The starting design is a 115-residue nanobody that sits against a largely helical surface of its target, a gene transfer agent family protein.

Target sequence: MSKTLHGTVEVTVGDDVYTMVPTLGAVRAIEAHFGGLRGASQVVNALSVDGCARIVAAGAGLTDKAAEALAEKVWQAGVLEVSVQLNAYLVALYNPRGKDSGKGEAGKE

Starting design: QLQLVESGGGLVQAGGSMRLSCAASRNLLLYTAGWHRQAPGKQRELVAKIYLKKTDYADSVKGRFTISRDNTKNTVYLQMNSLKVEDTAVYYCAAEELVLGEEYWGQGTQVTVSS

Folding the sequences together gives this model.
């Protein structure tokens, strides 16, 4: 059975590449740490090194211990560059069937 | 949540310059931030927007207006040069969150360009 999930995102942290599949399991892992996708979006927008590492770990299915080890890699790779990629992943989690995001256009009211 | 406060509007003669500021209650680095304006009796229109290093401008202001940001102050600017009477409007700062698409708006600041 082919999955209808679209928007698998590869997130690069330094030399490492993490395959991030938008799954309910990843949503649940993110909700455990942030209370929901809004909480996860907020920590990404705040450029939180620990928050971003946790989201990478959730999307890639890593343990909590691996998530703690990832924070230094995120910090050294550059949290803004990681955060931009994580926004793409969070959009995929919000739109699991690959529909256009709710991004507003110029002049929208 | 996110709050936006505009400043810098006022009266200016045609041909003059003015800089608008938009102070945000948190950083806007991953938001699409921008300026919109609404002249009396007209619909609100986009003037300029910035996301990361990308900028975009309405045709009517290209070459005259510049959007920029100061990340250390959580502030977005609109530098307006070669002002024309038709630039007279209320200018609004806006930010859109990318993941959820939520929009945040300031209260607006009046810009009046006299001949």
């Amino acid at each position: 059975m082919s999955k209808t999930l679209h928007g698998t995102v590869e997130v690069t942290v330094g030399d490492d590449v993490y395959t991030m599949v938008p799954t309910l399991g990843a949503v649940r892992a993110i909700e455990a740490h942030f209370g929901g996708l809004r909480g996860a979006s907020q920590v990404v927008n705040a450029l939180s090194v620990d928050g971003c590492a946790r989201i990478v770990a959730a999307g890639a299915g890593l343990t909590d211990k691996a998530a703690e080890a990832l924070a230094e890699k995120v910090w050294q790779a550059g949290v803004l560059e990681v955060s931009v990629q994580l926004n793409a992943y969070l959009v995929a989690l919000y739109n699991p069937r690959g529909k256009d995001s709710g991004k507003g256009e110029a002049g929208k009211e | 949540q996110l709050q936006l406060v505009e400043s810098g509007g006022g009266l200016v003669q045609a041909g003059g310059s003015m800089r608008l500021s938009c102070a945000a209650s948190r950083n806007l680095l991953l938001y699409t931030a921008g300026w919109h304006r609404q002249a009396p009796g007209k619909q609100r229109e986009l003037v300029a927007k910035i996301y990361l290093k990308k900028t975009d401008y309405a045709d009517s202001v290209k070459g005259r207006f510049t959007i920029s940001r100061d990340n250390t102050k959580n502030t977005v600017y609109l530098q307006m040069n070669s002002l024309k009477v038709e630039d007279t409007a209320v200018y609004y700062c806006a930010a859109e969150e990318l993941v959820l698409g939520e929009e945040y708006w300031g209260q607006g600041t009046q810009v009046t360009v006299s001949s």

All structures and binding effects described here come from computation, with nothing measured. Numbering runs sequentially along each chain and follows no antibody scheme.

In the binder's CDR1, N27 hydrogen-bonds to the backbone of target N45, L29 rests on target L47, Y31 lies against target N45, and L30 fits among target V44, N45, L47, S83 and V84. CDR2 places L52 on target V84. In CDR3, E97 hydrogen-bonds to target S41, L98 meets target N87, and V99 nestles among target S41, N87, L90 and V91. Further along, L100 leans on target R38 and Y94, and E102 forms a salt bridge with that same arginine.

Each round mutates the parent, meaning the best binder so far, and is judged against it.

Round 1 tries E97V, and what it does is sharply reduce predicted binding. Valine cannot make the hydrogen bond that E97 offers target S41, and the variant has no reliable modelled pose. This suggests that the polar contact helps position CDR3.

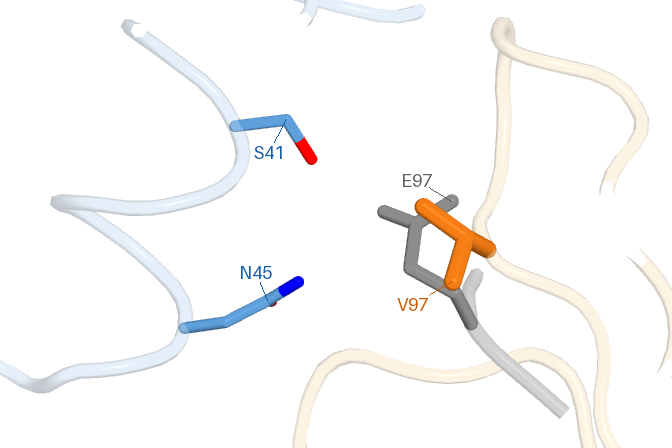
E97V is shown near target S41 and N45, with the old side chain gray, the new one orange and target residues blue. The close-ups each come from a single predicted structure, whose polar contacts are dashed; the text goes by what most predictions agree on, which may be fewer bonds.

In round 2, the L30T variant is predicted to perform far worse against the target than the parent. L30 reaches a patch that includes the nonpolar target residues V44, L47 and V84. Threonine is shorter and more polar, so it probably covers them poorly, and no clear binding arrangement emerges.

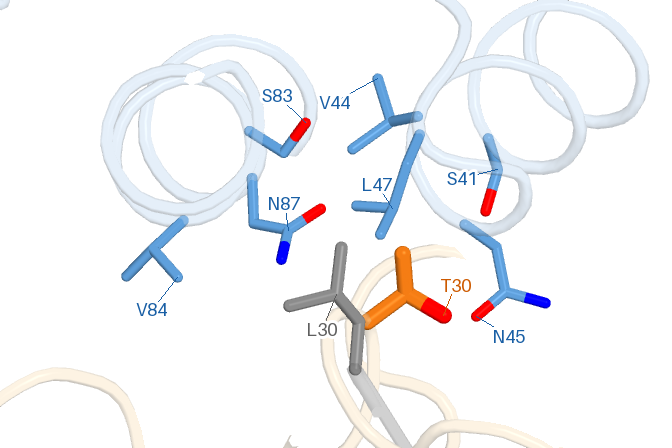
L30T is shown among target S41, V44, N45, L47, S83, V84 and N87.

In round 3, L30N/L100V renders the modelled binder much less sticky. Asparagine brings an amide to that same greasy patch, while valine shortens the side chain facing target R38 and Y94. Either could explain why the binder cannot be placed with confidence.

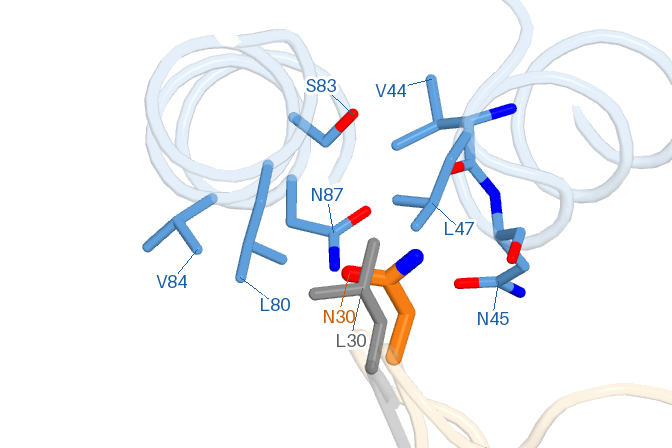
L30N is laid onto the parent's pose near target V44, N45, L47, L80, S83, V84 and N87.

Round 4 brings A33V/L98I, whose effect is to boost predicted binding. Binder position 33 has no lasting target contact before or after. Where L98 rested on target N87, I98 only grazes N87 and V91, and elsewhere binder L30 gains contact with target L80. A subtle reseating of the loops is plausible, but neither mutation can take the credit alone. Both pass into the new parent.

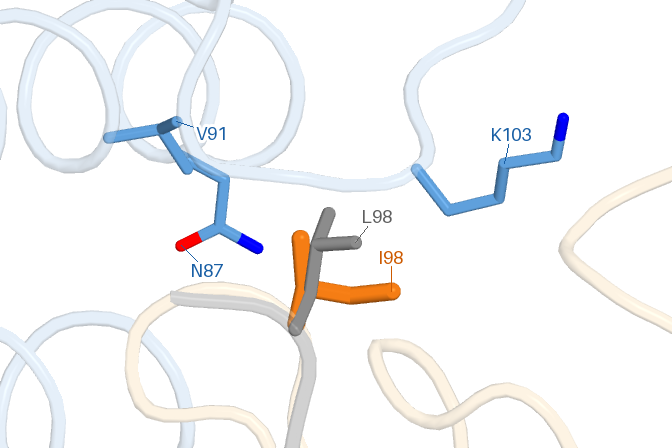
L98I is shown beside target N87, V91 and K103.

The Y51F variant of round 5 fares far worse than the parent in the prediction. Only a hydroxyl is removed, from a residue that merely brushes target V84, yet the pose becomes uncertain. The contacts do not explain so large an effect.

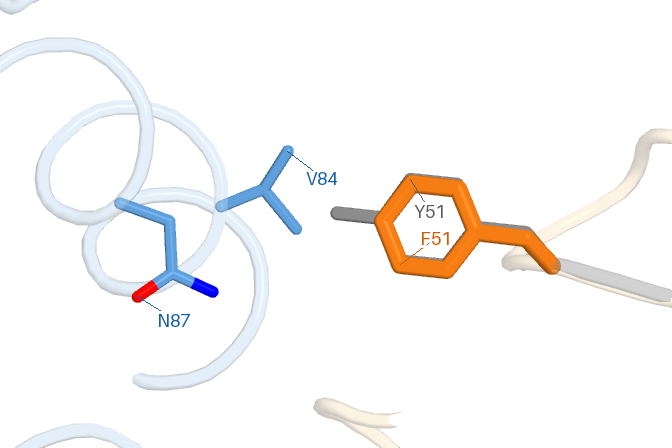
Y51F is overlaid on the parent's pose beside target V84 and N87.

In round 6, Y31N is expected to make the binder less sticky. The tyrosine ring lies against target N45, whereas asparagine hardly reaches it. Even a polar target residue can apparently be better served by a broad ring than by a small polar partner.

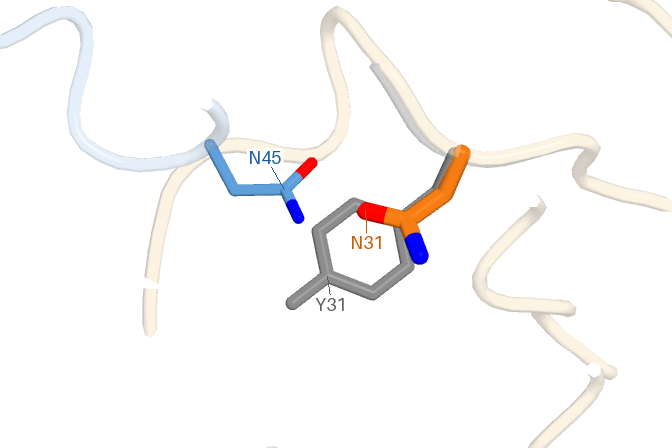
Y31N is shown next to target N45.

What L100F does in round 7 is strengthen computed binding. Phenylalanine keeps the contacts with target R38 and Y94 and adds target L37 and S41, while binder E96 gains a salt bridge to target K103. The larger ring likely fills space that leucine leaves open, and its flat face suits arginine and tyrosine neighbours. F100 is carried forward.

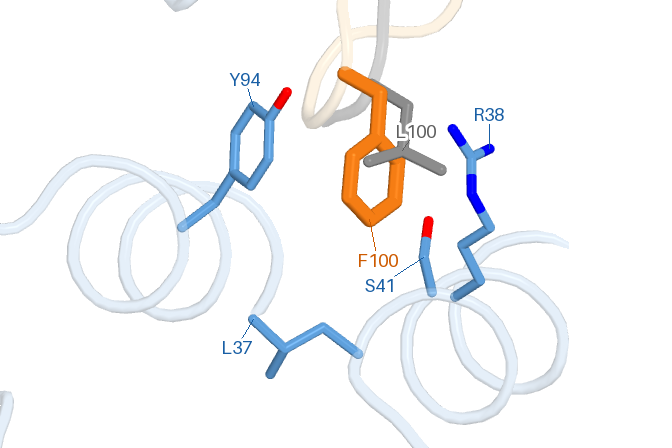
L100F is shown among target L37, R38, S41 and Y94.

In round 8, the I98F variant is predicted to outperform the parent. I98 only skims target N87, V91, K103 and G104, whereas F98 settles onto N87 and V91. The ring seems to have the reach and breadth to turn glancing contact into real packing. This variant becomes the parent.

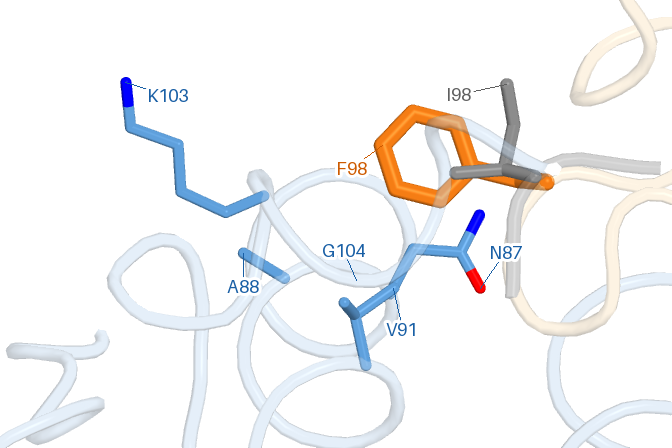
I98F is shown with target N87, A88, V91, K103 and G104.

In round 9, Y51G leaves the binder with a far weaker predicted grip. Glycine removes the whole side chain and frees the backbone, and no dependable pose results. Since Y51 has only faint contact with target V84, its role may lie in supporting the binder's own shape.

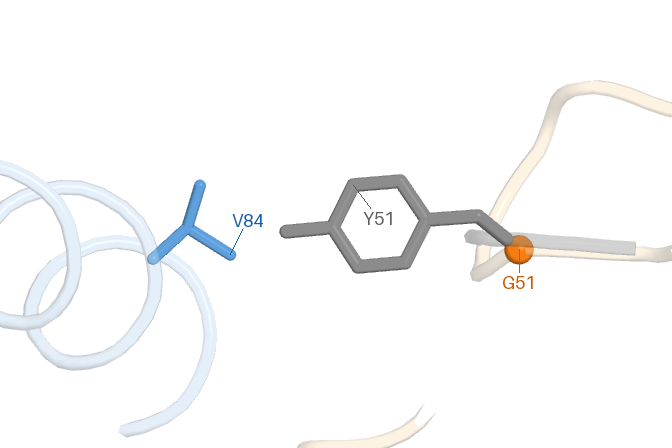
Y51G is laid onto the parent's pose beside target V84.

Round 10 tests V99L, which cuts predicted binding severely. V99 sits among target S41, N87, L90 and V91, but with leucine the binder finds no convincing placement. Both side chains are hydrophobic, so the likely problem is shape: a snug site may not accept an extra carbon and different branching.

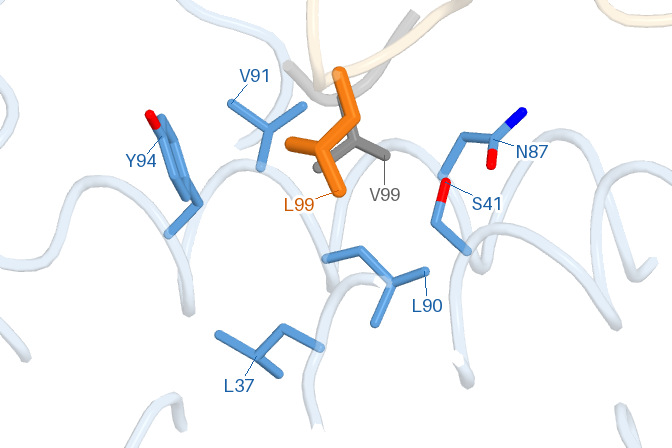
V99L is shown among target L37, S41, N87, L90, V91 and Y94.

Against the target, the Y51L/F100P variant of round 11 is computed to do far worse than the parent. Proline takes away the ring that spans target L37, R38, S41 and Y94 and constrains the CDR3 backbone, while leucine replaces a tyrosine already seen to be sensitive. The pose is unresolved, and the two effects cannot be separated.

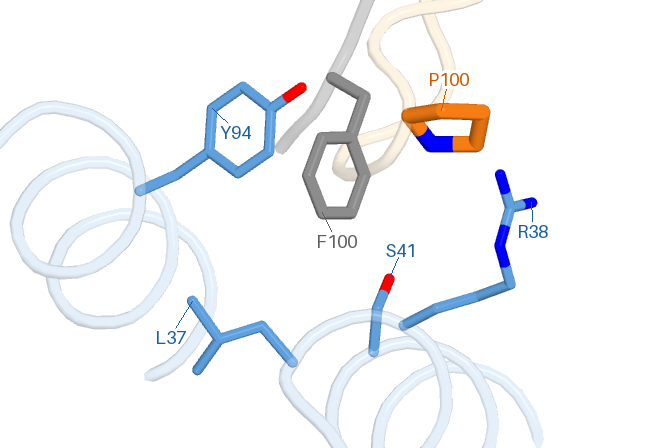
F100P is shown with target L37, R38, S41 and Y94.

In round 12, E102N renders the binder less sticky in the model. The salt bridge to target R38 gives way to a marginal touch. Asparagine is shorter than glutamate and neutral, so the loss probably reflects both reach and charge.

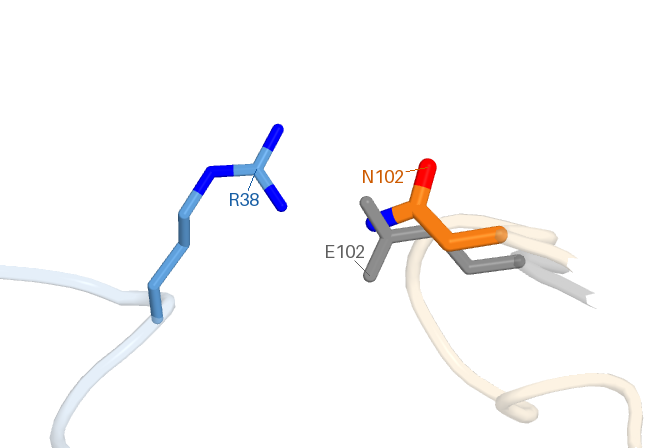
E102N is shown beside target R38.

What E97Q/F100N does in round 13 is greatly weaken expected binding. Glutamine could still hydrogen-bond to target S41 but lacks glutamate's charge, and asparagine puts a small amide where a ring covered target L37 and Y94. With two mutations and no trustworthy pose, we cannot tell whether the charge at binder position 97 matters in itself.

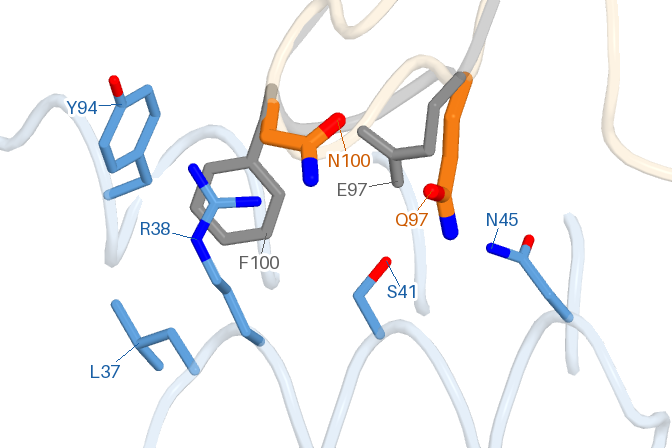
E97Q/F100N is overlaid on the parent's pose near target L37, R38, S41, N45 and Y94.

In round 14, the F98L variant falls far below the parent in predicted binding. Leucine, the starting residue here, holds on to target N87 but loses V91. Binder F100 also loses its packing on target S41, although binder L30 picks up target N45. The ring at position 98 may therefore help seat F100 as well as making contacts of its own.

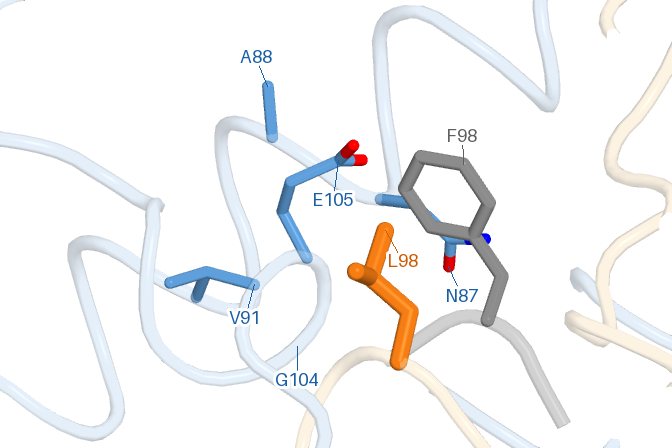
F98L is shown with target N87, A88, V91, G104 and E105.

In round 15, L29P/Y31V is predicted to make the binder much less sticky. In the parent, L29 only brushes target L47, but proline could distort CDR1, and valine removes the ring lying on target N45. The variant has no well-defined pose, and either mutation may be responsible.

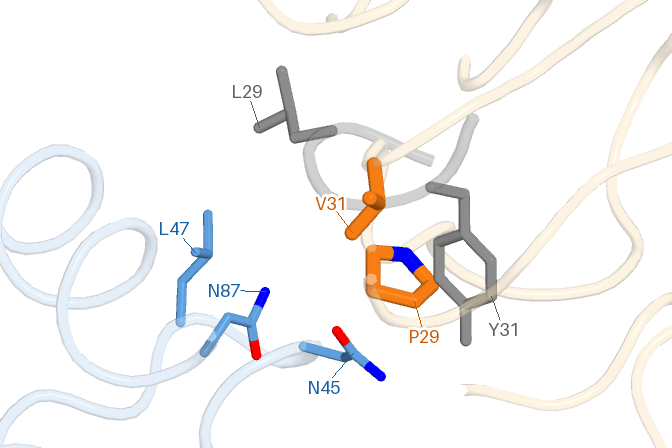
L29P/Y31V is laid onto the parent's pose near target N45, L47 and N87.

Round 16 introduces L52Y/E102W, and the effect is a steep drop in computed binding. Y52 still rests on target V84, but tryptophan gives up the salt bridge to target R38 and finds no stable partner. The binder also shifts. Its T32 and Y51 gain hydrogen bonds to target K103 and N87 respectively, and its L30 trades target L47 for N45, while its N27 and Y31 lose their hold on target N45. New hydrogen bonds evidently need not compensate for the contacts they displace.

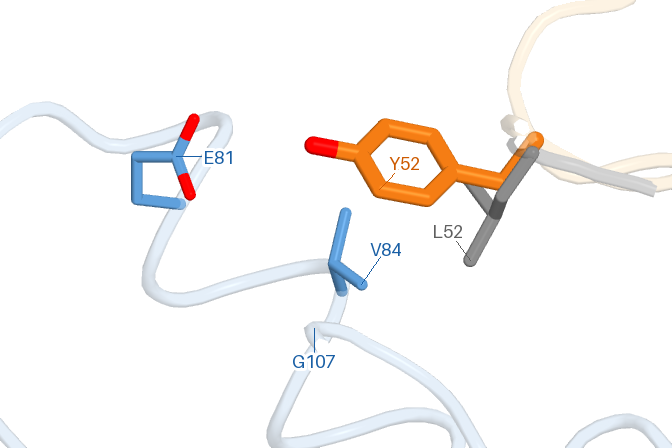
L52Y is shown near target E81, V84 and G107, with the parent laid onto the variant's pose.

The E97F variant of round 17 performs far worse than the parent in the model. Phenylalanine cannot supply the hydrogen bond to target S41, and the binder's placement becomes unreliable. A small and a large hydrophobic residue have now both fared badly here, which points to polarity more than size.

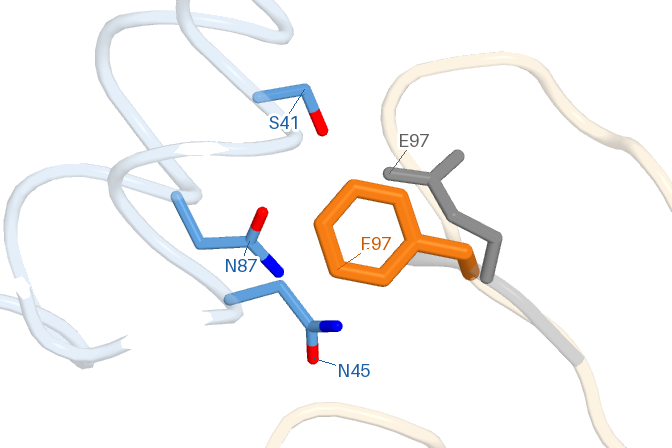
E97F is shown near target S41, N45 and N87.

In round 18, N27T leaves the binder about as sticky as before, by prediction. The hydrogen bond to the backbone of target N45 is replaced by packing against target A46 and L47. The exchange appears roughly even, and the parent keeps N27.

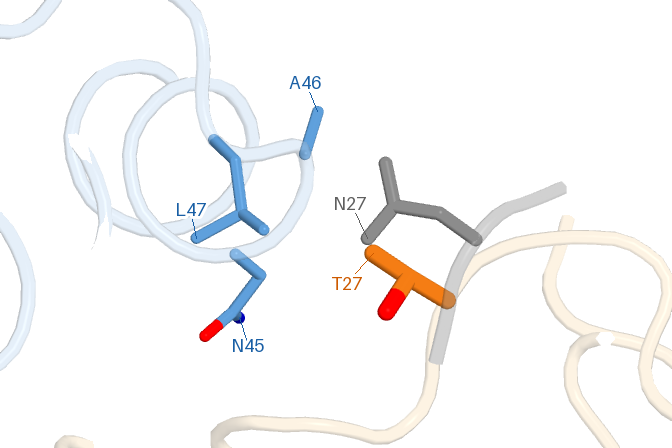
N27T is shown beside target N45, A46 and L47.

What F98P does in round 19 is reduce predicted binding. Proline retains target N87 and meets target N45, but gives up V91, which again suggests that the ring's reach is useful. The contacts do not clearly explain why proline costs less than leucine does at this position.

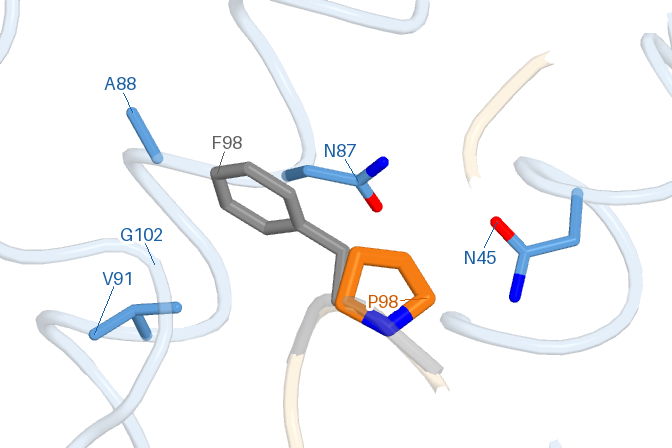
F98P is shown with target N45, N87, A88, V91 and G102.

The best design overall is the parent established in round 8, which differs from the start by A33V/L98F/L100F. It is predicted to bind far better than the starting design, with moderate confidence in its modelled interface.

Final design: QLQLVESGGGLVQAGGSMRLSCAASRNLLLYTVGWHRQAPGKQRELVAKIYLKKTDYADSVKGRFTISRDNTKNTVYLQMNSLKVEDTAVYYCAAEEFVFGEEYWGQGTQVTVSS

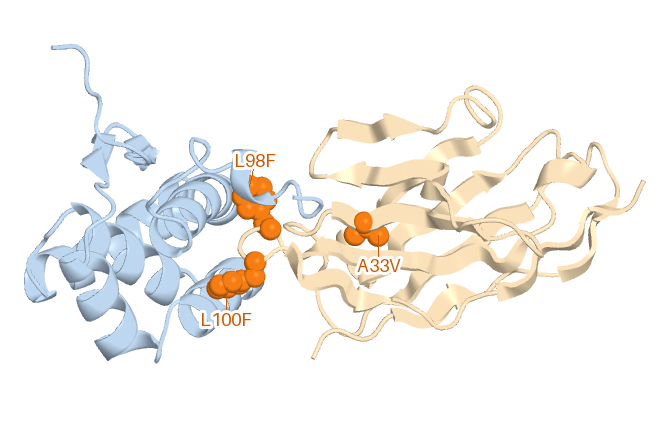
The whole final complex is shown with the target pale blue, the binder pale orange and the side chains that differ from the start as orange spheres.

Against this target, the predictions favor a CDR3 with a hydrophobic centre flanked by acidic residues. Phenylalanine suits binder position 98, over target N87 and V91, and position 100, against target L37, R38, S41 and Y94. Between them, position 99 favors compact valine, with even leucine poorly tolerated. On either side, binder E97 supplies a hydrogen bond to target S41, and binder E102 a negative charge for target R38.

Outside CDR3, the predictions favor leucine at binder position 30, on the nonpolar patch of target V44, L47 and L80, and tyrosine at position 31, against target N45. Binder Y51 is worth keeping despite its slight contact. Binder L52 covers target V84 and V33 makes no steady contact, but neither is tested alone, while position 27 accepts asparagine or threonine. The changes to avoid, by these predictions, are hydrophobic residues at 97, small polar ones at 30 or 31, loss of the charge at 102, and removal of the rings at 98 and 100.